Designing a nanobody against a Nif-specific regulatory protein

An arginine stands out on our target, a positive charge beside a largely nonpolar patch of strands and loops. The target is a sigma 54-family Nif-specific regulatory protein from Desulfotignum, possibly just one domain of it. All the structures and binding effects here are computed, and would need confirming by experiment.

Here is the target: MAHQLTSITGIVIPASWDTSGAILGSAIVTFDEDIVTVADTRAGRLLLQHLRKTVTVRGTLTTGTGSKTIEVLDFHLSNPGDAA

And here is the starting nanobody: QVQLVESGGGLVQAGGSLRLSCAASGYTSSIDWMGWYRQAPGKERELVAGILLFVPYTYYADSVKGRFTISRDNAKNTVYLQMNSLKPEDTAVYYCAANSFDYGSWAYWGQGTQVTVSS

Computed backbone of the complex, before any changes:
């Protein structure tokens, strides 16, 4: 099992909610409209402060059938065109 | 301050269709996300569908994928839930909800509209 860090860039969006409508978790929507769920870790939860913003996230990406999750190591705010 | 007004609920036979509308008013320029929850008697409220207003992203619960479509008008103040191929299991009160990300995770809720699907 190889643990390689992956870097993804995209917009932070909500991905889970409680019954009152409060946002509990986030995902990153990439420029090719792929959706990567952010794992519930301390670093990952900090992305909730950056909803609607573009970030570059470094972490361990896990790909399942029809799903992607990133366990965040770190991130920084970025412009949408930086990766182009 | 955001107010949400739902309409379009009612009684329909299984296999039929309904279209729900949710009109937002007030400080609507701050709304980033709108969606539909439903609650059936004796069950927990669940998120049915959602739409982000700043990127082309929609969400659907597995139970409604392929049957329900969420959309918005060009003014971004009204969202619709087109419900096709309705089943008795879709019977619930449907609530419109909205969030603004600028002030953290705020939630605004409509009063709800009853959808009843007879067999």
């Amino acid at each position: 099992m190889a643990h390689q860090l992956t870097s993804i860039t995209g917009i932070v969006i909500p991905a889970s909610w409680d019954t009152s409508g409060a946002i509990l978790g986030s995902a990153i929507v990439t420029f090719d409209e792929d959706i990567v769920t952010v794992a519930d870790t301390r670093a990952g939860r900090l992305l909730l402060q950056h909803l609607r913003k573009t970030v570059t996230v470094r972490g361990t990406l896990t790909t399942g059938t029809g799903s992607k999750t990133i366990e965040v190591l770190d991130f920084h705010l970025s412009n949408p065109g930086d990766a182009a | 301050q955001v107010q949400l007004v739902e309409s379009g609920g009612g009684l329909v036979q299984a296999g039929g269709s309904l279209r729900l509308s949710c009109a937002a008013s007030g400080y609507t320029s701050s709304i980033d996300w709108m969606g539909w929850y439903r609650q059936a008697p004796g069950k927990e409220r669940e998120l049915v569908a959602g739409i982000l207003l700043f990127v082309p992203y929609t969400y659907y619960a597995d139970s409604v994928k392929g049957r329900f479509t969420i959309s918005r008008d060009n003014a971004k103040n009204t969202v619709y839930l087109q419900m096709n191929s309705l089943k008795p299991e879709d019977t619930a009160v449907y609530y419109c909800a909205a969030n603004s990300f600028d002030y953290g995770s705020w939630a605004y809720w409509g009063q709800g509209t009853q959808v009843t699907v007879s067999s």

Numbering runs sequentially along each chain, with no antibody scheme. That arginine is the target's Arg52, and it forms salt bridges with the binder's Asp32 in CDR1 and Asp102 in CDR3. Nearby, the binder covers the target's Ile11, Ile13, Pro14 and Trp17. Every swap is made in the binder, on the running best.

With Y57G/F101W, the binder is predicted to hold the target far less firmly. Tyr57 in CDR2 lay against the target's Ile13 and Ile35, and Phe101 in CDR3 against Pro14, Ile23, Leu51 and Arg52. Now no reliable pose emerges. Glycine may leave a gap, or tryptophan may crowd its site.

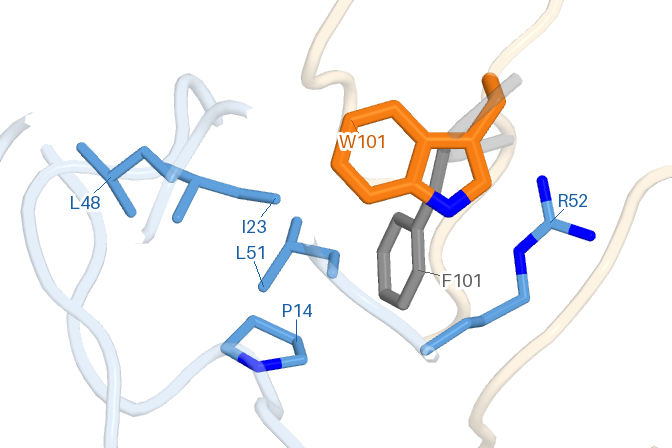
F101W near the target's Pro14, Ile23, Leu51 and Arg52, with the old side chain gray, the new one orange and target residues blue. These views use one predicted model apiece and draw its polar contacts as dashes; the description keeps to bonds found in a majority of the models.

With F101L, the modelled complex seems about as tightly bound. Leucine gives up the target's Ile23 but still reaches Pro14, Leu51 and Arg52, suggesting that nonpolar bulk serves here without a ring. Phe101 stays.

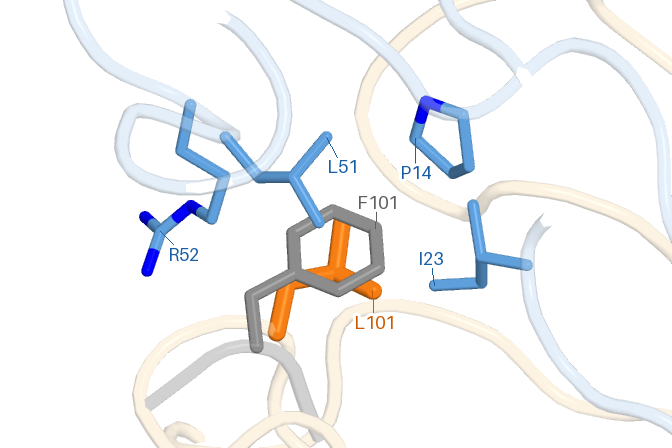
F101L beside the target's Pro14, Ile23, Leu51 and Arg52.

Set D32K against the running best, and the running best has a large advantage in predicted binding. The variant cannot be placed with confidence. Aspartate paired with the target's Arg52, whereas lysine brings a like charge that probably repels it.

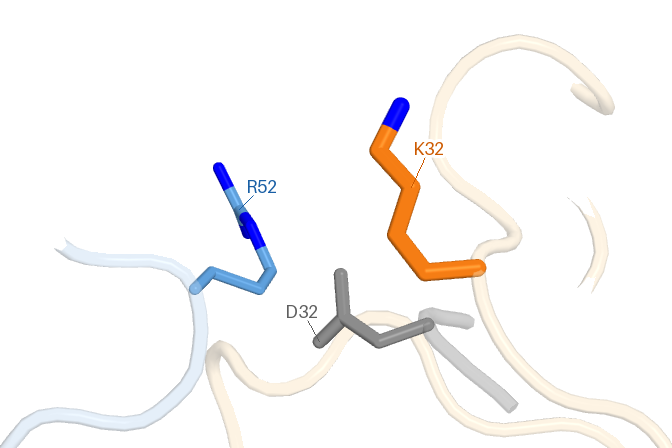
D32K and the target's Arg52.

There is reason to expect that T58R/N99Q makes binding stronger. Position 58 in CDR2 has no lasting target contact with either residue. In CDR3, Asn99 brushed the target's Gly21 and Ile23, and the longer glutamine brushes Trp17 and Gly21. Such faint contacts hardly explain the gain. Both swaps carry forward.

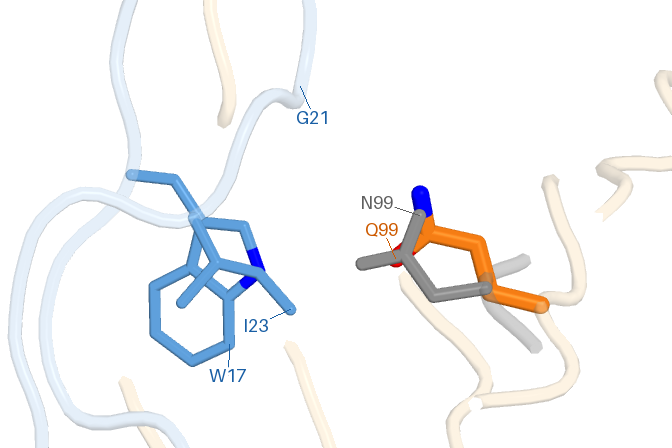
N99Q near the target's Trp17, Gly21 and Ile23.

D32S/D102Y likely makes the nanobody a much looser binder in the model. Both acids that paired with the target's Arg52 become neutral, and no dependable pose remains, plausibly because the arginine has lost its charge partners.

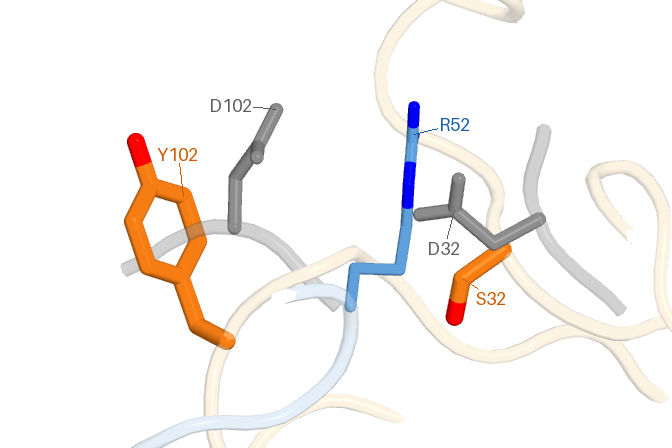
D32S/D102Y and the target's Arg52.

The D32E/Y57G/Q99E variant is expected to bind far more weakly than the running best. Its placement is uncertain. Glutamate keeps the charge facing the target's Arg52 but lengthens the side chain, glycine removes the ring against Ile13 and Ile35, and Glu99 adds a charge near Trp17. Any of these could be responsible.

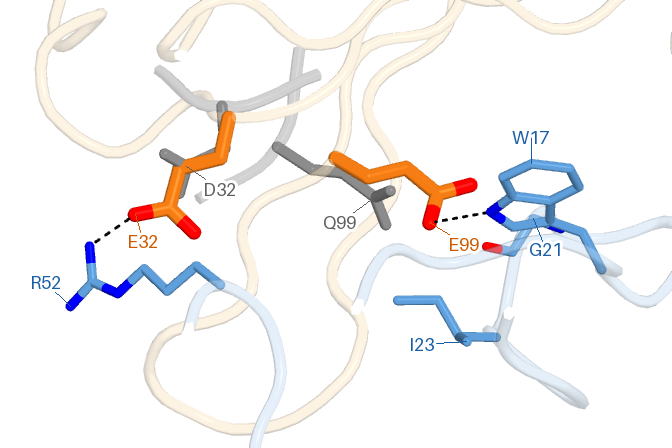
Q99E and D32E with the target's Trp17, Gly21, Ile23 and Arg52.

With D32Y, the binder's predicted hold is much less firm. A bulky neutral ring cannot reproduce aspartate's salt bridge to the target's Arg52, and the model settles on no clear arrangement.

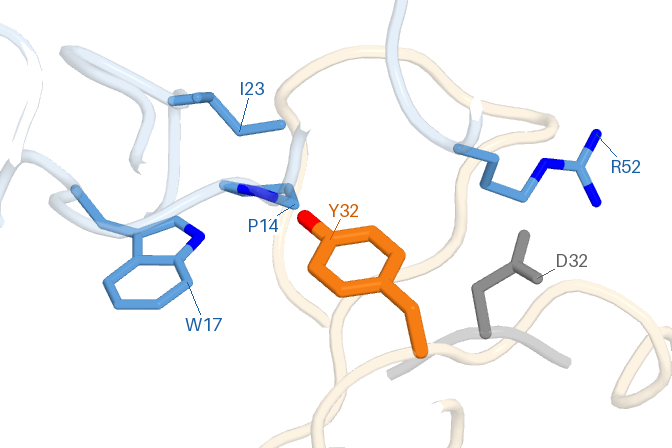
D32Y near the target's Pro14, Trp17, Ile23 and Arg52.

With D32L, the computed complex seems far more loosely bound, again without a trustworthy pose. Leucine branches much as aspartate does but offers the target's Arg52 no charge or hydrogen bond, so shape alone appears insufficient.

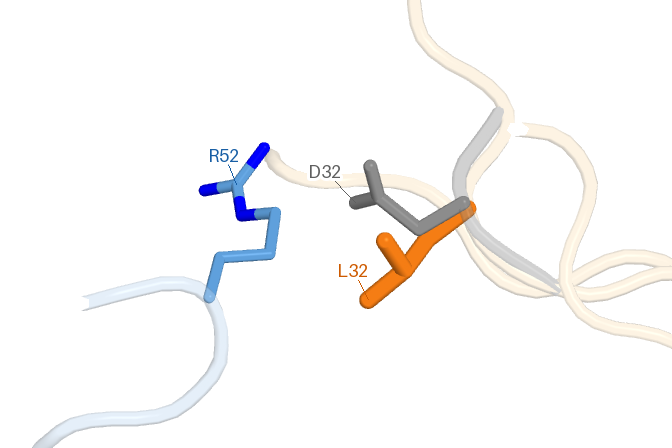
D32L, laid onto the earlier design's pose, beside the target's Arg52.

Between F54Q/F101E and the running best, predicted binding favors the running best. Phe54 in CDR2 covered the target's Ile11, Ile13 and Arg52, while Phe101 covered Pro14, Ile23 and Leu51. The variant's position is unresolved, but polar replacements presumably suit these greasy surfaces poorly.

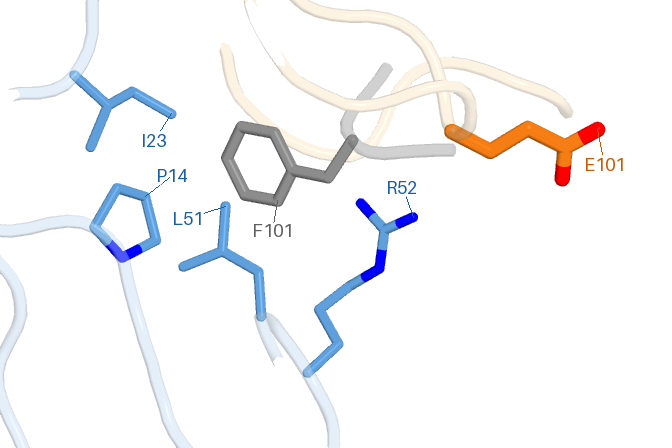
F101E among the target's Pro14, Ile23, Leu51 and Arg52.

We can expect W33F/S105N/A107V to strengthen binding. In CDR1, the smaller ring of Phe33 still rests on the target's Trp17. In CDR3, Ser105 and Ala107 had no stable contact, whereas Asn105 meets the target's Ile23 and Val107 meets Gly21. Covering more of that loop may be what helps, though no swap is isolated. All three carry forward.

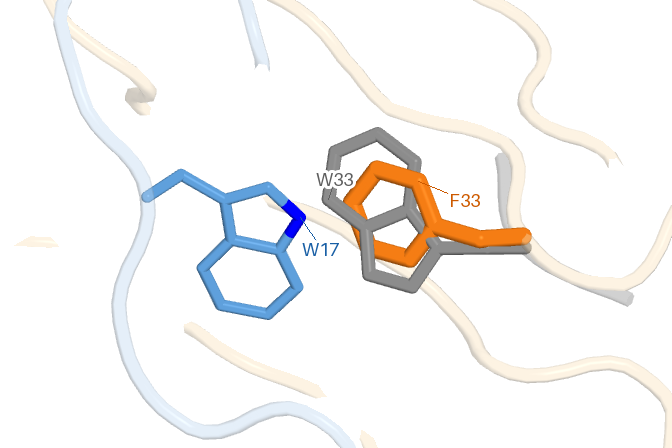
W33F against the target's Trp17.

L53S/Y57M likely gives a tighter binder in the model. Position 53 in CDR2 makes no sustained contact before or after. Met57 keeps the target's Ile35 but lets go of Ile13. Meanwhile the binder's unchanged Tyr59 gains packing on Pro14 and a hydrogen bond to its backbone, so perhaps the loop settles more favorably. This becomes the running best.

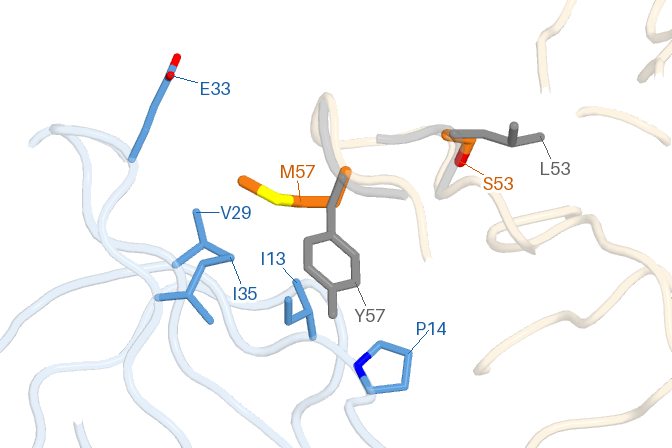
Y57M/L53S with the target's Ile13, Pro14, Val29, Glu33 and Ile35.

The V55G/D102L/N105A variant will presumably bind much more weakly, and the model offers no convincing pose. Val55 in CDR2 touched the target's Ile11, Asp102 paired with Arg52, and Asn105 touched Ile23. Losing the acid is a natural suspect, but both other side chains shrink at the same time.

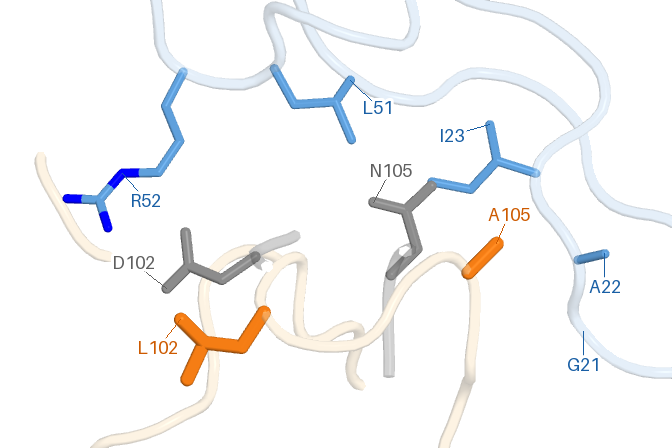
N105A and D102L near the target's Gly21, Ile23, Leu51 and Arg52.

With D32N/F33L/V55M, the binder is predicted to grip less firmly. Asn32 still lies against the target's Arg52, but without the salt bridge. Leu33 keeps Trp17, Met55 moves from Ile11 to Val29, and the binder's Trp109 loses touch with the target's Ser20. A cost from the missing charge would fit the earlier swaps at 32, though it is not isolated here.

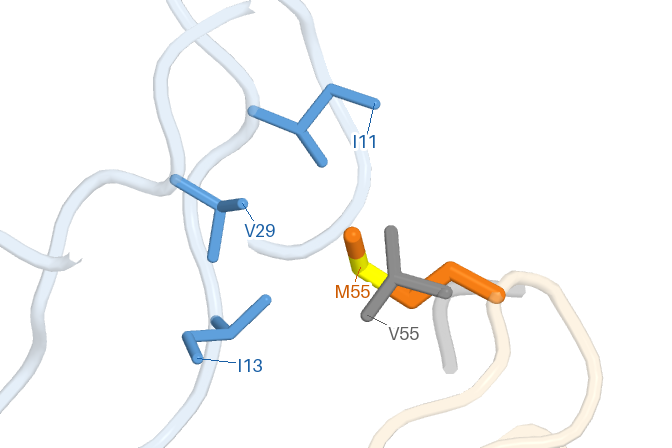
V55M near the target's Ile11, Ile13 and Val29.

With L52I/F54Y/Y59R, the modelled complex seems much more loosely bound. The binder's Ile52 retains the target's Ile13 and Pro14. Tyr54 keeps phenylalanine's contacts and adds hydrogen bonds to the backbone of Val12 and Arg52. Arg59 stays on Trp17 but leaves Pro14, bonding to the backbone of Ala15 instead, while the binder's Val55 gains Ile13 and Val29. These contacts do not readily explain so large a loss, and added hydrogen bonds evidently guarantee nothing.

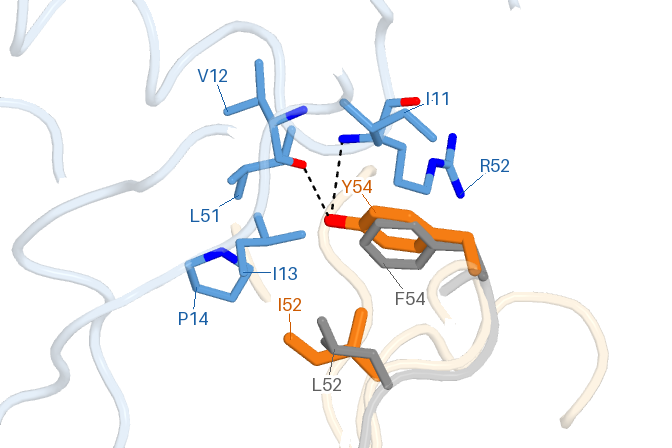
F54Y and L52I with the target's Ile11, Val12, Ile13, Pro14, Leu51 and Arg52.

Compare F33Y/F54D with the running best, and the running best leads by far in predicted binding. No credible pose is found. Tyrosine adds a hydroxyl to the ring that met the target's Trp17. Aspartate at 54 might seem suited to Arg52, but it also replaces the ring covering Ile11 and Ile13, where burying a charge is probably costly.

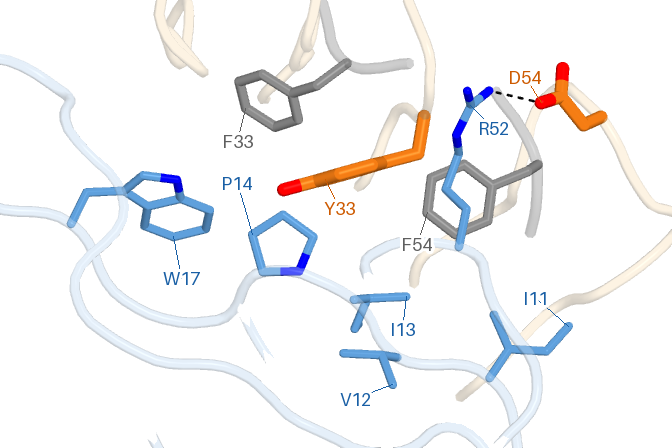
F54D and F33Y near the target's Ile11, Ile13, Trp17 and Arg52.

M57V can be expected to make binding stronger. Methionine touched the target's Ile35, whereas valine reaches Ile13 as well, and the binder's Val55 picks up Val29. A compact, branched side chain seems to fit this nonpolar spot better, and the swap is kept.

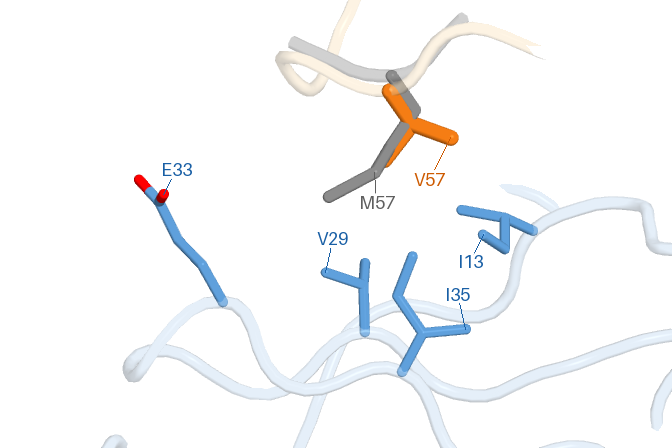
M57V beside the target's Ile13, Val29, Glu33 and Ile35.

The best design overall therefore carries W33F/L53S/Y57V/T58R/N99Q/S105N/A107V. It is predicted to bind far better than the start, with a confidently modelled interface.

Here is its sequence: QVQLVESGGGLVQAGGSLRLSCAASGYTSSIDFMGWYRQAPGKERELVAGILSFVPVRYYADSVKGRFTISRDNAKNTVYLQMNSLKPEDTAVYYCAAQSFDYGNWVYWGQGTQVTVSS

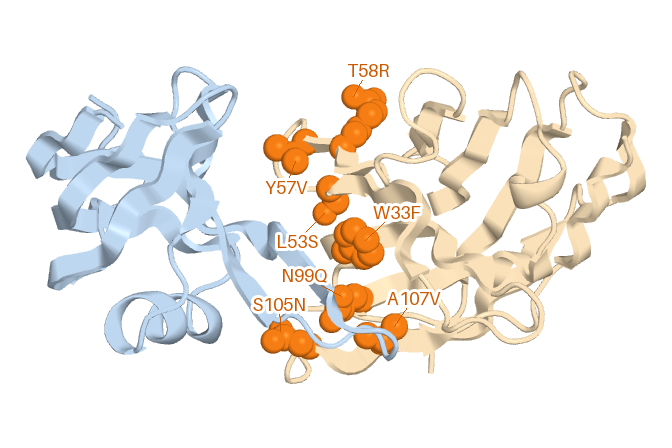
The final complex, with the target pale blue, the binder pale orange and side chains that differ from the start as orange spheres.

So what does this target want? The predictions favor aspartates at binder positions 32 and 102, paired with the target's Arg52. The evidence is firmest at 32, since 102 changes only alongside other swaps. Around them, the predictions favor nonpolar cover: Leu52, Phe54, Val55 and a compact Val57 over the target's Ile11, Ile13, Val29 and Ile35, phenylalanine or leucine at 101 against Pro14 and Leu51, and Phe33 with framework Leu47 against Trp17.

The favored design also has Tyr59 hydrogen bonding to the backbone of the target's Pro14, Gln99 bonding to Trp17 and the backbone of Gly21, and Asn105 and Val107 resting on Ile23 and Gly21, though their separate contributions are unknown. The predictions argue against neutral or positive residues at 32. More tentatively, because those swaps come in combinations, they argue against losing the acid at 102, glycine at 55 or 57, and polar or charged replacements for the rings at 54 and 101.